A phenylalanine flanked by small glycine and alanine residues stands out on one helix of the target, a LAGLIDADG homing endonuclease domain-containing protein from Flavobacteriaceae. The binder is a helical miniprotein of 71 residues. All structures and binding outcomes here are predicted by computation, and none is measured.

Target sequence: MPTKNYQLVPFTVPEHLVYYFCKKLGTDVEVLNADSSCTALVISKHTFYGQKIYSTLGKATYHKTPKTNFYLKISNDLRTNYPSYPDGRYVNYTVDKETYYFVERHLQQLLKTELMSFVGGAVFAHHNLKGTKKGITHKAITQFMMQNHIPLTETSFENLRKLHYRTKKSGKAIVIK

Starting binder: MTAKELKKVLEEILKDNSFDAILYAAQLVFENYENSDEKDLTPEDAEELFKILKKKNDEIHKEFLEKFKSN

Co-folded model of the target and the binder:
Amino acid sequence: MPTKNYQLVPFTVPEHLVYYFCKKLGTDVEVLNADSSCTALVISKHTFYGQKIYSTLGKATYHKTPKTNFYLKISNDLRTNYPSYPDGRYVNYTVDKETYYFVERHLQQLLKTELMSFVGGAVFAHHNLKGTKKGITHKAITQFMMQNHIPLTETSFENLRKLHYRTKKSGKAIVIK
Amino acid sequence: MTAKELKKVLEEILKDNSFDAILYAAQLVFENYENSDEKDLTPEDAEELFKILKKKNDEIHKEFLEKFKSN
């Protein structure tokens, strides 16, 4: 059996982010478990975020790589400084906690900006045509999920609904009068 | 404030190519629409402002997504 020439370093992000980014990146990113209900995104260490994660990797406590929804792919090429145990086993790695928050925050910000733009546009387009914006936010969030291939689960919908609400009301907005 | 005045403010905010700028701009449109007389800011005006936000968002998203692609 050929051995894998790579390691997948796991971390977990909310599922709606994985589906959103799989849709946005399309064929430009590797996706695992395409034949299952568990979709996982794989990024290369040669990307900006891959390099960020790679540079802060720690030694893992797990013995077998956990199944999850986001991975960094690391080459096992002998011409790299990829570490191994003296007996030929590869060191298992884990993502640094601060780097995890950095990456997740940036993924969330990208989704937030599109969510706010999409829902705002839909609410006011509907209000412009019908004279009210009531009831359309729920439909706009559902449509956002459908357009971005985010499964229509209650958990994902509530996550997006809360995100929209908090983002709309967060902090002191500048009111220009 | 009028739609013209708000548009000028949004265009200044959006010179900053950041996610925070887009989020503040969106919040500003919602706040001003909710607190303004409809004569000053109509639903048609608000829809147009969100089109400007979408255009800027698409530009920033294109740059950001390149950070995940392999070369």
């Amino acid at each position: 059996m050929p051995t894998k020439n790579y390691q997948l370093v796991p971390f977990t992000v909310p599922e709606h982010l994985v589906y959103y980014f799989c849709k946005k990146l399309g064929t430009d990113v590797e996706v695992l478990n395409a034949d299952s209900s568990c979709t996982a995104l794989v990024i290369s260490k040669h990307t900006f975020y891959g390099q960020k994660i790679y540079s802060t990797l720690g030694k893992a406590t797990y013995h077998k790589t956990p199944k999850t929804n986001f991975y960094l792919k690391i080459s096992n090429d002998l011409r790299t400084n990829y570490p191994s145990y003296p007996d030929g086993r590869y060191v298992n790695y884990t993502v640094d906690k601060e780097t995890y928050y950095f990456v997740e925050r940036h993924l969330q910000q990208l989704l937030k900006t599109e969510l706010m733009s999409f829902v705002g546009g839909a609410v006011f387009a509907h209000h412009n045509l019908k004279g009210t914006k009531k009831g359309i936010t729920h439909k706009a969030i559902t449509q956002f999920m459908m357009q971005n291939h985010i499964p229509l689960t209650e958990t994902s919908f509530e996550n997006l609904r809360k995100l929209h609400y908090r983002t709309k009301k967060s902090g002191k907005a500048i009111v220009i009068k | 404030m009028t739609a013209k005045e708000l548009k000028k403010v949004l265009e200044e905010i959006l010179k900053d190519n950041s996610f925070d700028a887009i989020l503040y701009a969106a919040q500003l449109v919602f706040e001003n629409y909710e607190n303004s007389d409809e004569k000053d800011l109509t639903p048609e005006d608000a829809e147009e402002l969100f089109k400007i936000l979408k255009k800027k968002n698409d530009e920033i998203h294109k740059e950001f997504l390149e950070k995940f692609k392999s070369n």

That phenylalanine is the target's F124, and the binder surrounds it with F30 and Y33 from helix 2 and A46, E47 and F50 from helix 3. Both helices also lie against the target's T113. Farther along, the binder's F64, L65 and F68 cover a hydrophobic patch formed by the target's F21, L25 and Y49. Every replacement is in the binder, and each mutant is made from and compared with the running best, initially the starting design.

The first mutant, K69D, ranks worse. K69, in the loop after helix 3, forms a salt bridge with the target's D28. Aspartate would put like charges together, a plausible cause, although the mutant has no reliable pose in which to check.

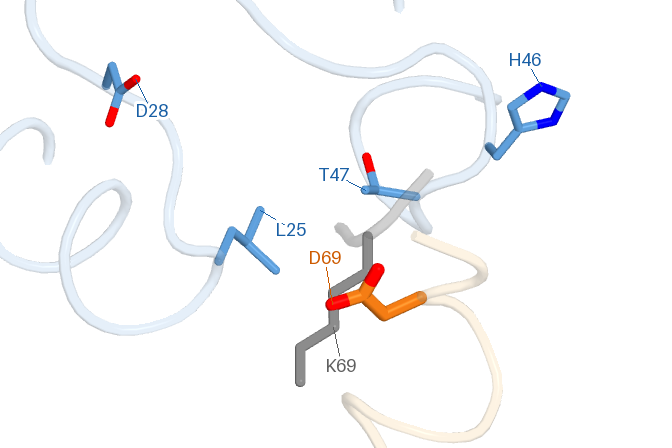
K69D near the target's L25, D28 and T47, with the old side chain gray, the new one orange and target residues blue. These views use one predicted model apiece and draw its polar contacts as dashes; the discussion ignores those that don't recur across predictions.

With L23F, E47D and F64W, predicted binding is greatly reduced. L23 rests on the target's K112 and T113, F64 sits in the hydrophobic patch, and E47 hydrogen-bonds to the target's N128. Larger rings might crowd the first two sites and aspartate might fall short at the third, but the model finds no convincing complex.

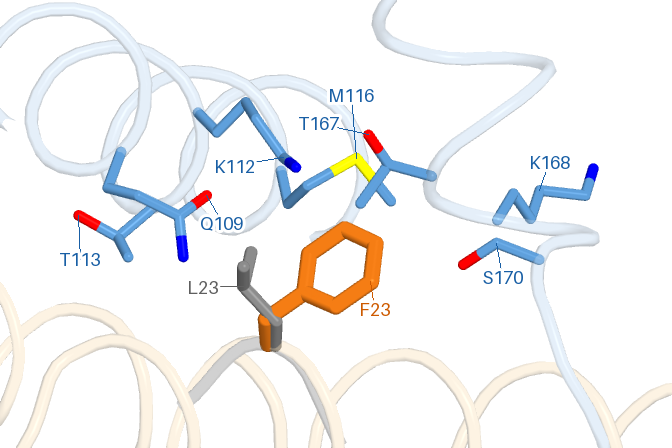
L23F, laid onto the earlier design's pose, near the target's K112, T113 and M116.

The mutant D20N, L28I, E47R is far less likely to bind, by the model. D20 hydrogen-bonds to the target's Q109, while L28 has no lasting contact. Arginine reverses the charge of E47 beside the target's F124, A125 and N128. The pose becomes uncertain, and the blame cannot be divided.

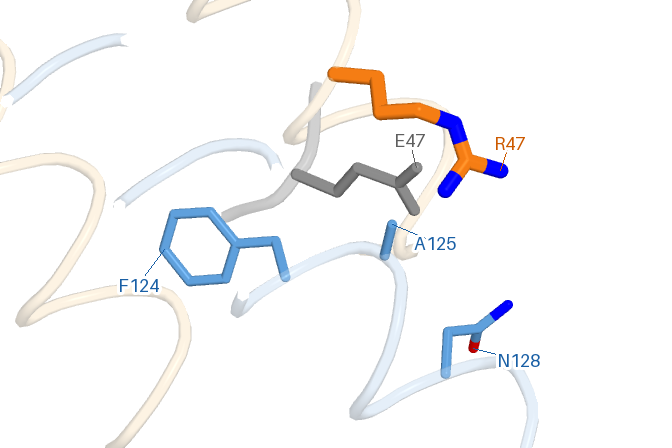
E47R beside the target's F124, A125 and N128.

Combining A46L, N57Y and K67M ranks far worse. A46 touches the target's F124, N57 hydrogen-bonds to its T113, and K67 lies on its F48 and Y49. Added bulk at 46 or 57 could interfere, but there is no dependable structure to show it.

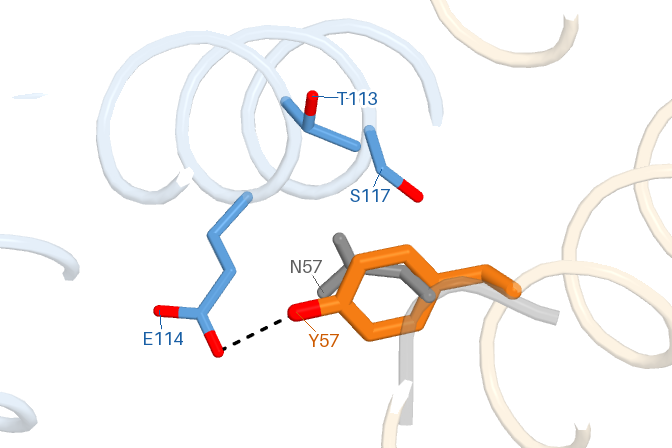
N57Y with the target's T113, E114 and S117.

For F19M, A46E and K54Q, predicted affinity decreases sharply. F19 covers the target's Q109, L110 and T113, whereas K54 only grazes its S117. A46E brings a charge next to the target's F124 ring, which may be costly, though again no pose can be trusted.

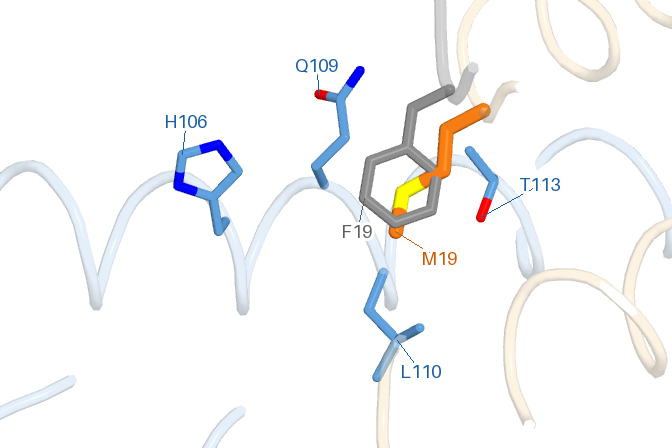
F19M among the target's H106, Q109, L110 and T113.

Q27E, P43I and F68N together are far inferior by the score. Q27 hydrogen-bonds to the backbone of the target's S170, P43 meets its H127 and N128, and F68 nestles among its F21, L25, Y49 and L107. A small polar asparagine seems poorly suited to that greasy pocket, but it is not tested alone and the binder's placement is unresolved.

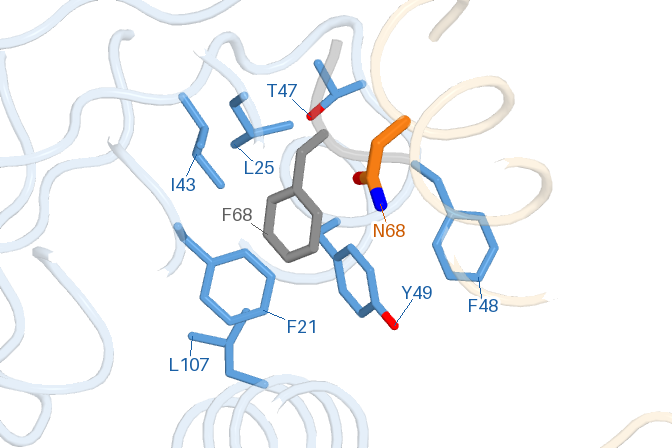
F68N, laid onto the earlier design's pose, among the target's F21, L25, Y49 and L107.

The single replacement F30Y ranks far better and becomes the running best. F30, in helix 2, lies against the target's M116, G120, F124 and K168. Tyrosine keeps the ring against F124 and K168 and adds a hydrogen bond to the target's H164. The two side chains differ only by a hydroxyl, which suggests that this pocket suits a ring with a polar tip.

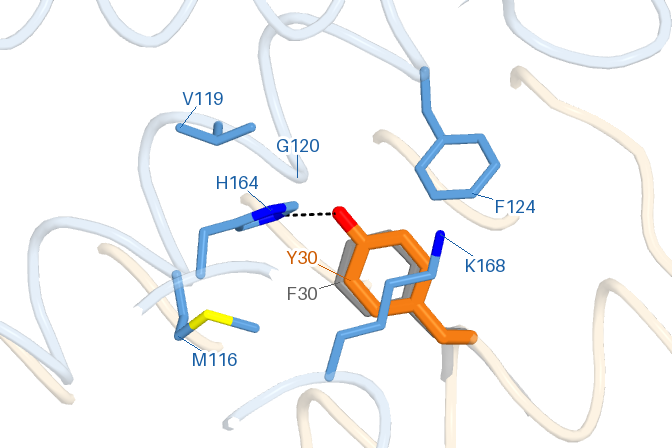
F30Y with the target's M116, G120, F124, H164 and K168.

With F19L, E31H and E44K, predicted binding is improved, and all three are carried forward. Leucine covers the same target residues as F19: Q109, L110 and T113. Neither glutamate has a stable contact in the parent, whereas H31 reaches the target's A173, and K44 touches its N128, with a backbone hydrogen bond. Removing two acids also makes the binder less negative. No one replacement can take the credit.

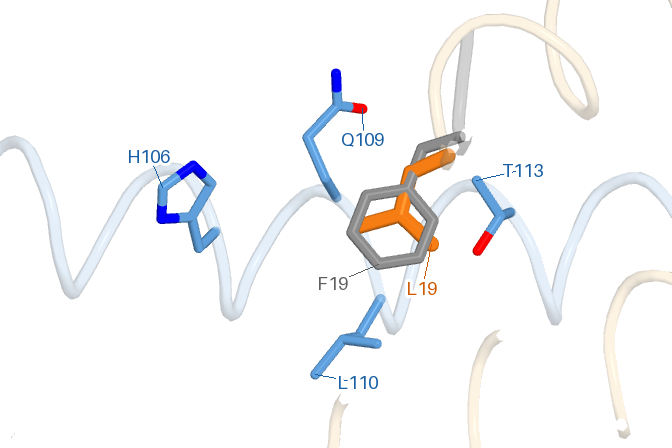
F19L against the target's Q109, L110 and T113.

Y24E, K54Q and N57F leave predicted binding about unchanged and are not kept. In helix 3, F57 gives up the asparagine's hydrogen bond to the target's T113 and spreads over L110, T113 and E114, while Q54 bonds to the backbone of the target's S117. The neighboring binder residue H61 loses its hydrogen bonds to the target's L110 and T113, and position 24 loses a faint contact with A173 and I174. Gains and losses may cancel.

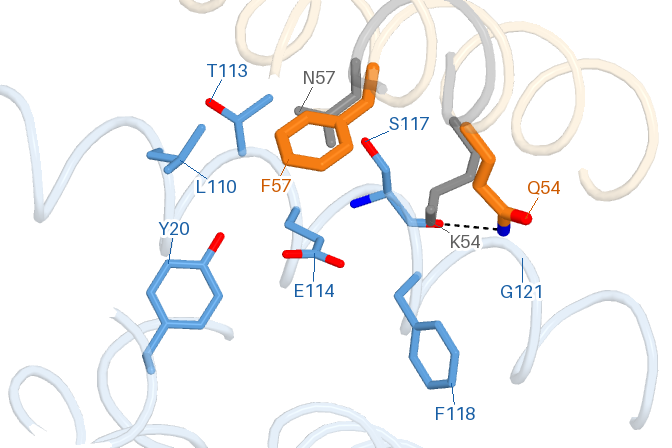
N57F and K54Q along the target's L110, T113, E114 and S117.

The mutant L19F, Y30E, S70G ranks far worse. F19 restores the starting residue with the same partners, and position 70 hardly meets the target either way. E30 gains a salt bridge with the target's K168 but loses M116 and the bond to H164. Position 30 is the likeliest cause, and the new charge pair does not rescue the mutant.

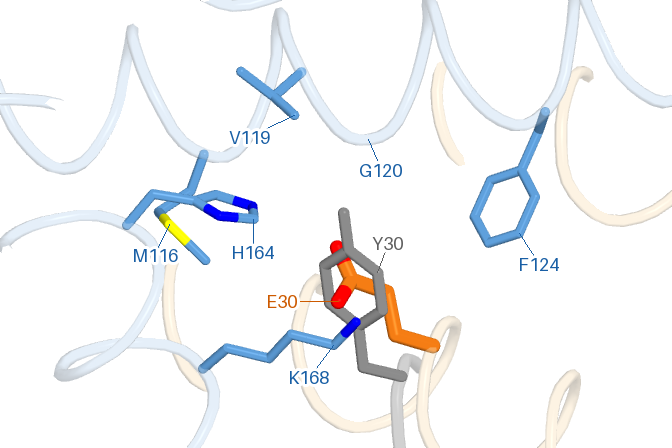
Y30E with the target's M116, F124, H164 and K168.

K54Q alone ranks about the same, so the running best stands. Lysine lies on the target's S117 and F118, and glutamine trades the F118 contact for a hydrogen bond to the S117 backbone. The exchange appears to be an even one.

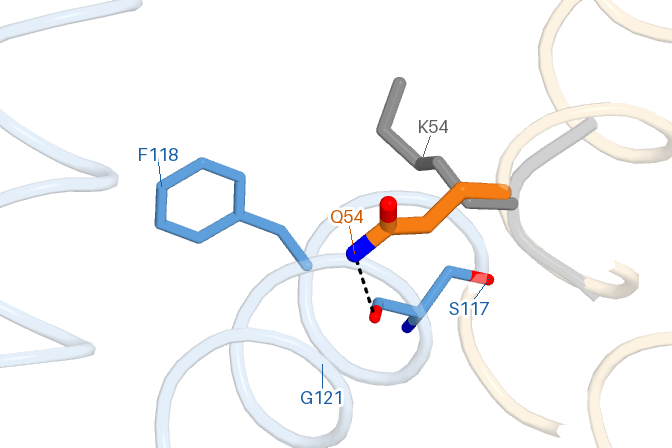
K54Q beside the target's S117, F118 and G121.

When Y30E comes with K44Q and K67V, predicted affinity decreases steeply. E30 now holds only the target's K168. Q44 lets go of the target's N128, and V67 just brushes F48, where lysine covered both F48 and Y49. Nearby, the binder's F68 shifts off the target's L107. Both Y30E mutants fare badly, which points to the tyrosine without isolating it.

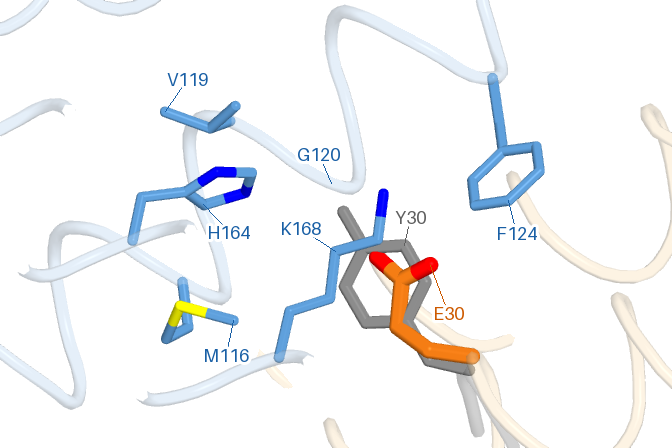
Y30E near the target's F124, H164 and K168.

The mutant K54Q, N57F, H61S is more likely to bind, by the model, and becomes the running best. Q54 and F57 make the same contacts as in their earlier pairing. Serine barely reaches the target's L110, giving up the histidine's hydrogen bonds, while the binder's L65 gains L110 and its F64 settles onto the target's F21.

One reading is that a small residue at 61 makes room for the ring one helical turn away, since H61 loses those bonds beside F57 anyway. The earlier F57 mutant also carries Y24E, however, so the comparison does not single out H61S.

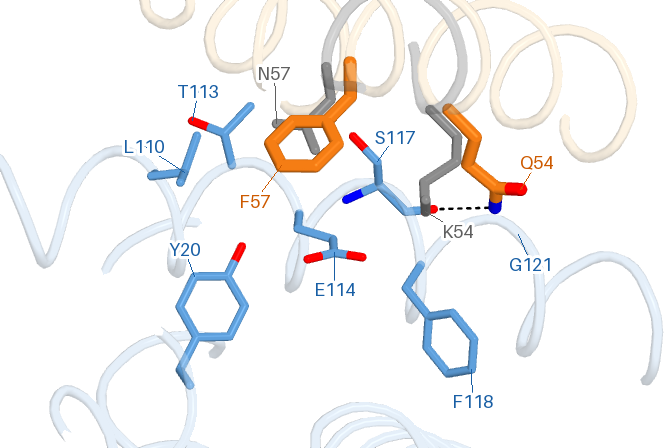
N57F and K54Q with the target's L110, T113, E114 and S117.

L23F, N32S and Y33M are far inferior by the score. Position 32 stays clear of the target, and M33 touches its F124 as the tyrosine does. F23 keeps the target's K112 and T113 but swaps M116 for T167, and the binder's L19 loses T113. The ring may disturb the seating of helix 2. That would fit the earlier L23F mutant, though both include other replacements.

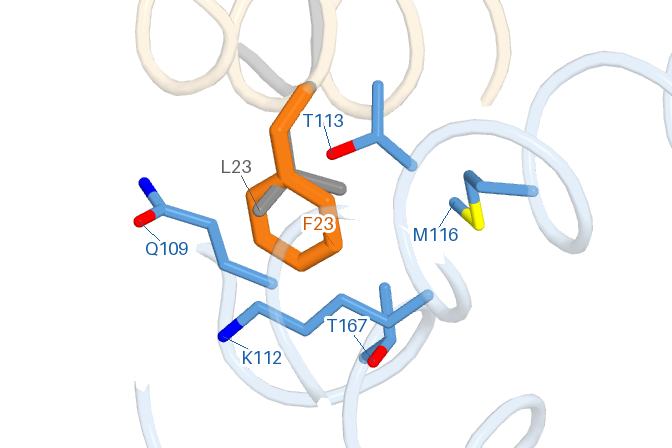
L23F among the target's K112, T113, M116 and T167.

With K44P, predicted binding is essentially unchanged, and lysine stays. Proline drops the contact with the target's N128, so that contact near the start of helix 3 seems to contribute little.

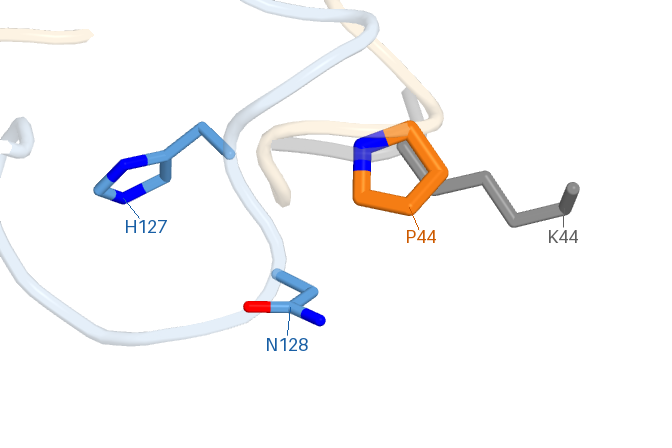
K44P near the target's H127 and N128.

Q27N ranks about level and is not adopted. The shorter amide still touches the target's G171 but loses the glutamine's hydrogen bond to the T167 backbone. The binder's Y30 also loses its contact with the target's M116 and its bond to H164. That bond may therefore be only part of the tyrosine's advantage.

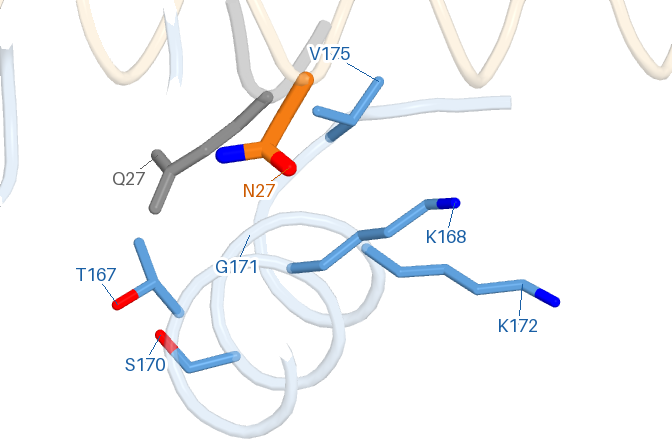
Q27N beside the target's T167, S170 and G171.

For Y33E, A46V and K69T, predicted affinity holds roughly steady, and the running best is retained. E33 and V46 both touch the target's F124, though the binder's Y30 and F50 lose it, and E33 adds a salt bridge with the target's K133. T69 stays against the target's D28 without a salt bridge. The earlier K69D result may thus reflect repulsion more than a lost charge pair, although the other replacements here could be compensating.

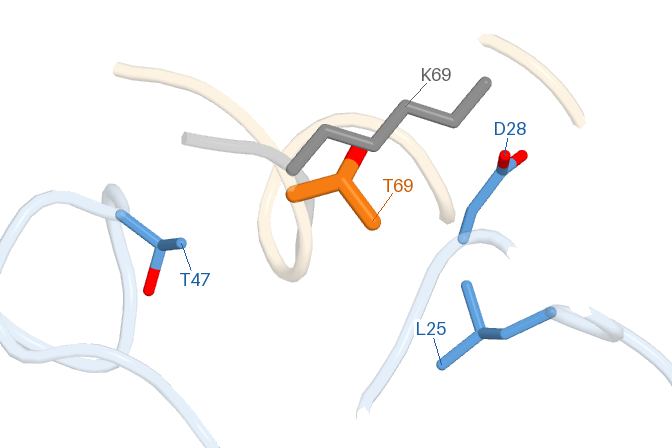
K69T near the target's L25, D28 and T47.

The mutant Q54K, F57Q, S70N ranks worse. K54 loses the bond to the target's S117 backbone, and Q57 keeps T113 and E114 but no longer reaches L110. The binder's F64 and L65 both leave the target's F21, while N70 gains a hydrogen bond to its S44. Since lysine and glutamine at 54 rank alike earlier, the missing ring at 57 is the leading suspect.

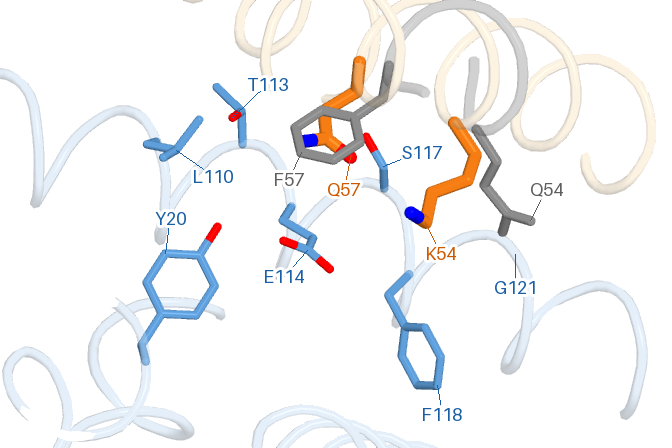
F57Q and Q54K along the target's L110, T113, E114 and S117.

The best design overall carries F19L, F30Y, E31H, E44K, K54Q, N57F and H61S. It ranks far better than the start, and its predicted interface is confident.

Final binder: MTAKELKKVLEEILKDNSLDAILYAAQLVYHNYENSDEKDLTPKDAEELFKILQKKFDEISKEFLEKFKSN

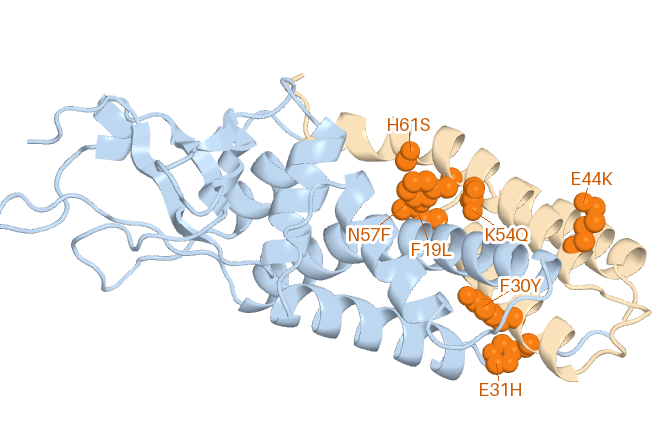
The whole final complex, with the target pale blue, the binder pale orange and the side chains that differ from the start as orange spheres.

The predictions favor a binder that covers both the target's F124 helix and its hydrophobic patch. The clearest preference is tyrosine at binder position 30, with its ring against the target's F124 and K168 and its hydroxyl within reach of H164. The binder's F50 lies over the target's G120 and G121, and its E47 bonds to N128, though neither is tested alone. Around the target's L110 and T113, the favored combination is leucines at binder positions 19 and 23, phenylalanine at 57 and a small residue at 61. The binder's F64, L65 and F68 supply the large hydrophobic side chains for the patch at the target's F21, L25 and Y49.

Binder positions 27, 44 and 54 tolerate some change, and 33, 46 and 69 accept one joint substitution. The predictions disfavor aspartate at 69, facing the target's D28. Less certainly, because these come with other replacements, they also disfavor glutamate at 30, phenylalanine at 23, aspartate or arginine at 47, and polar side chains in place of the rings at 57 and 68.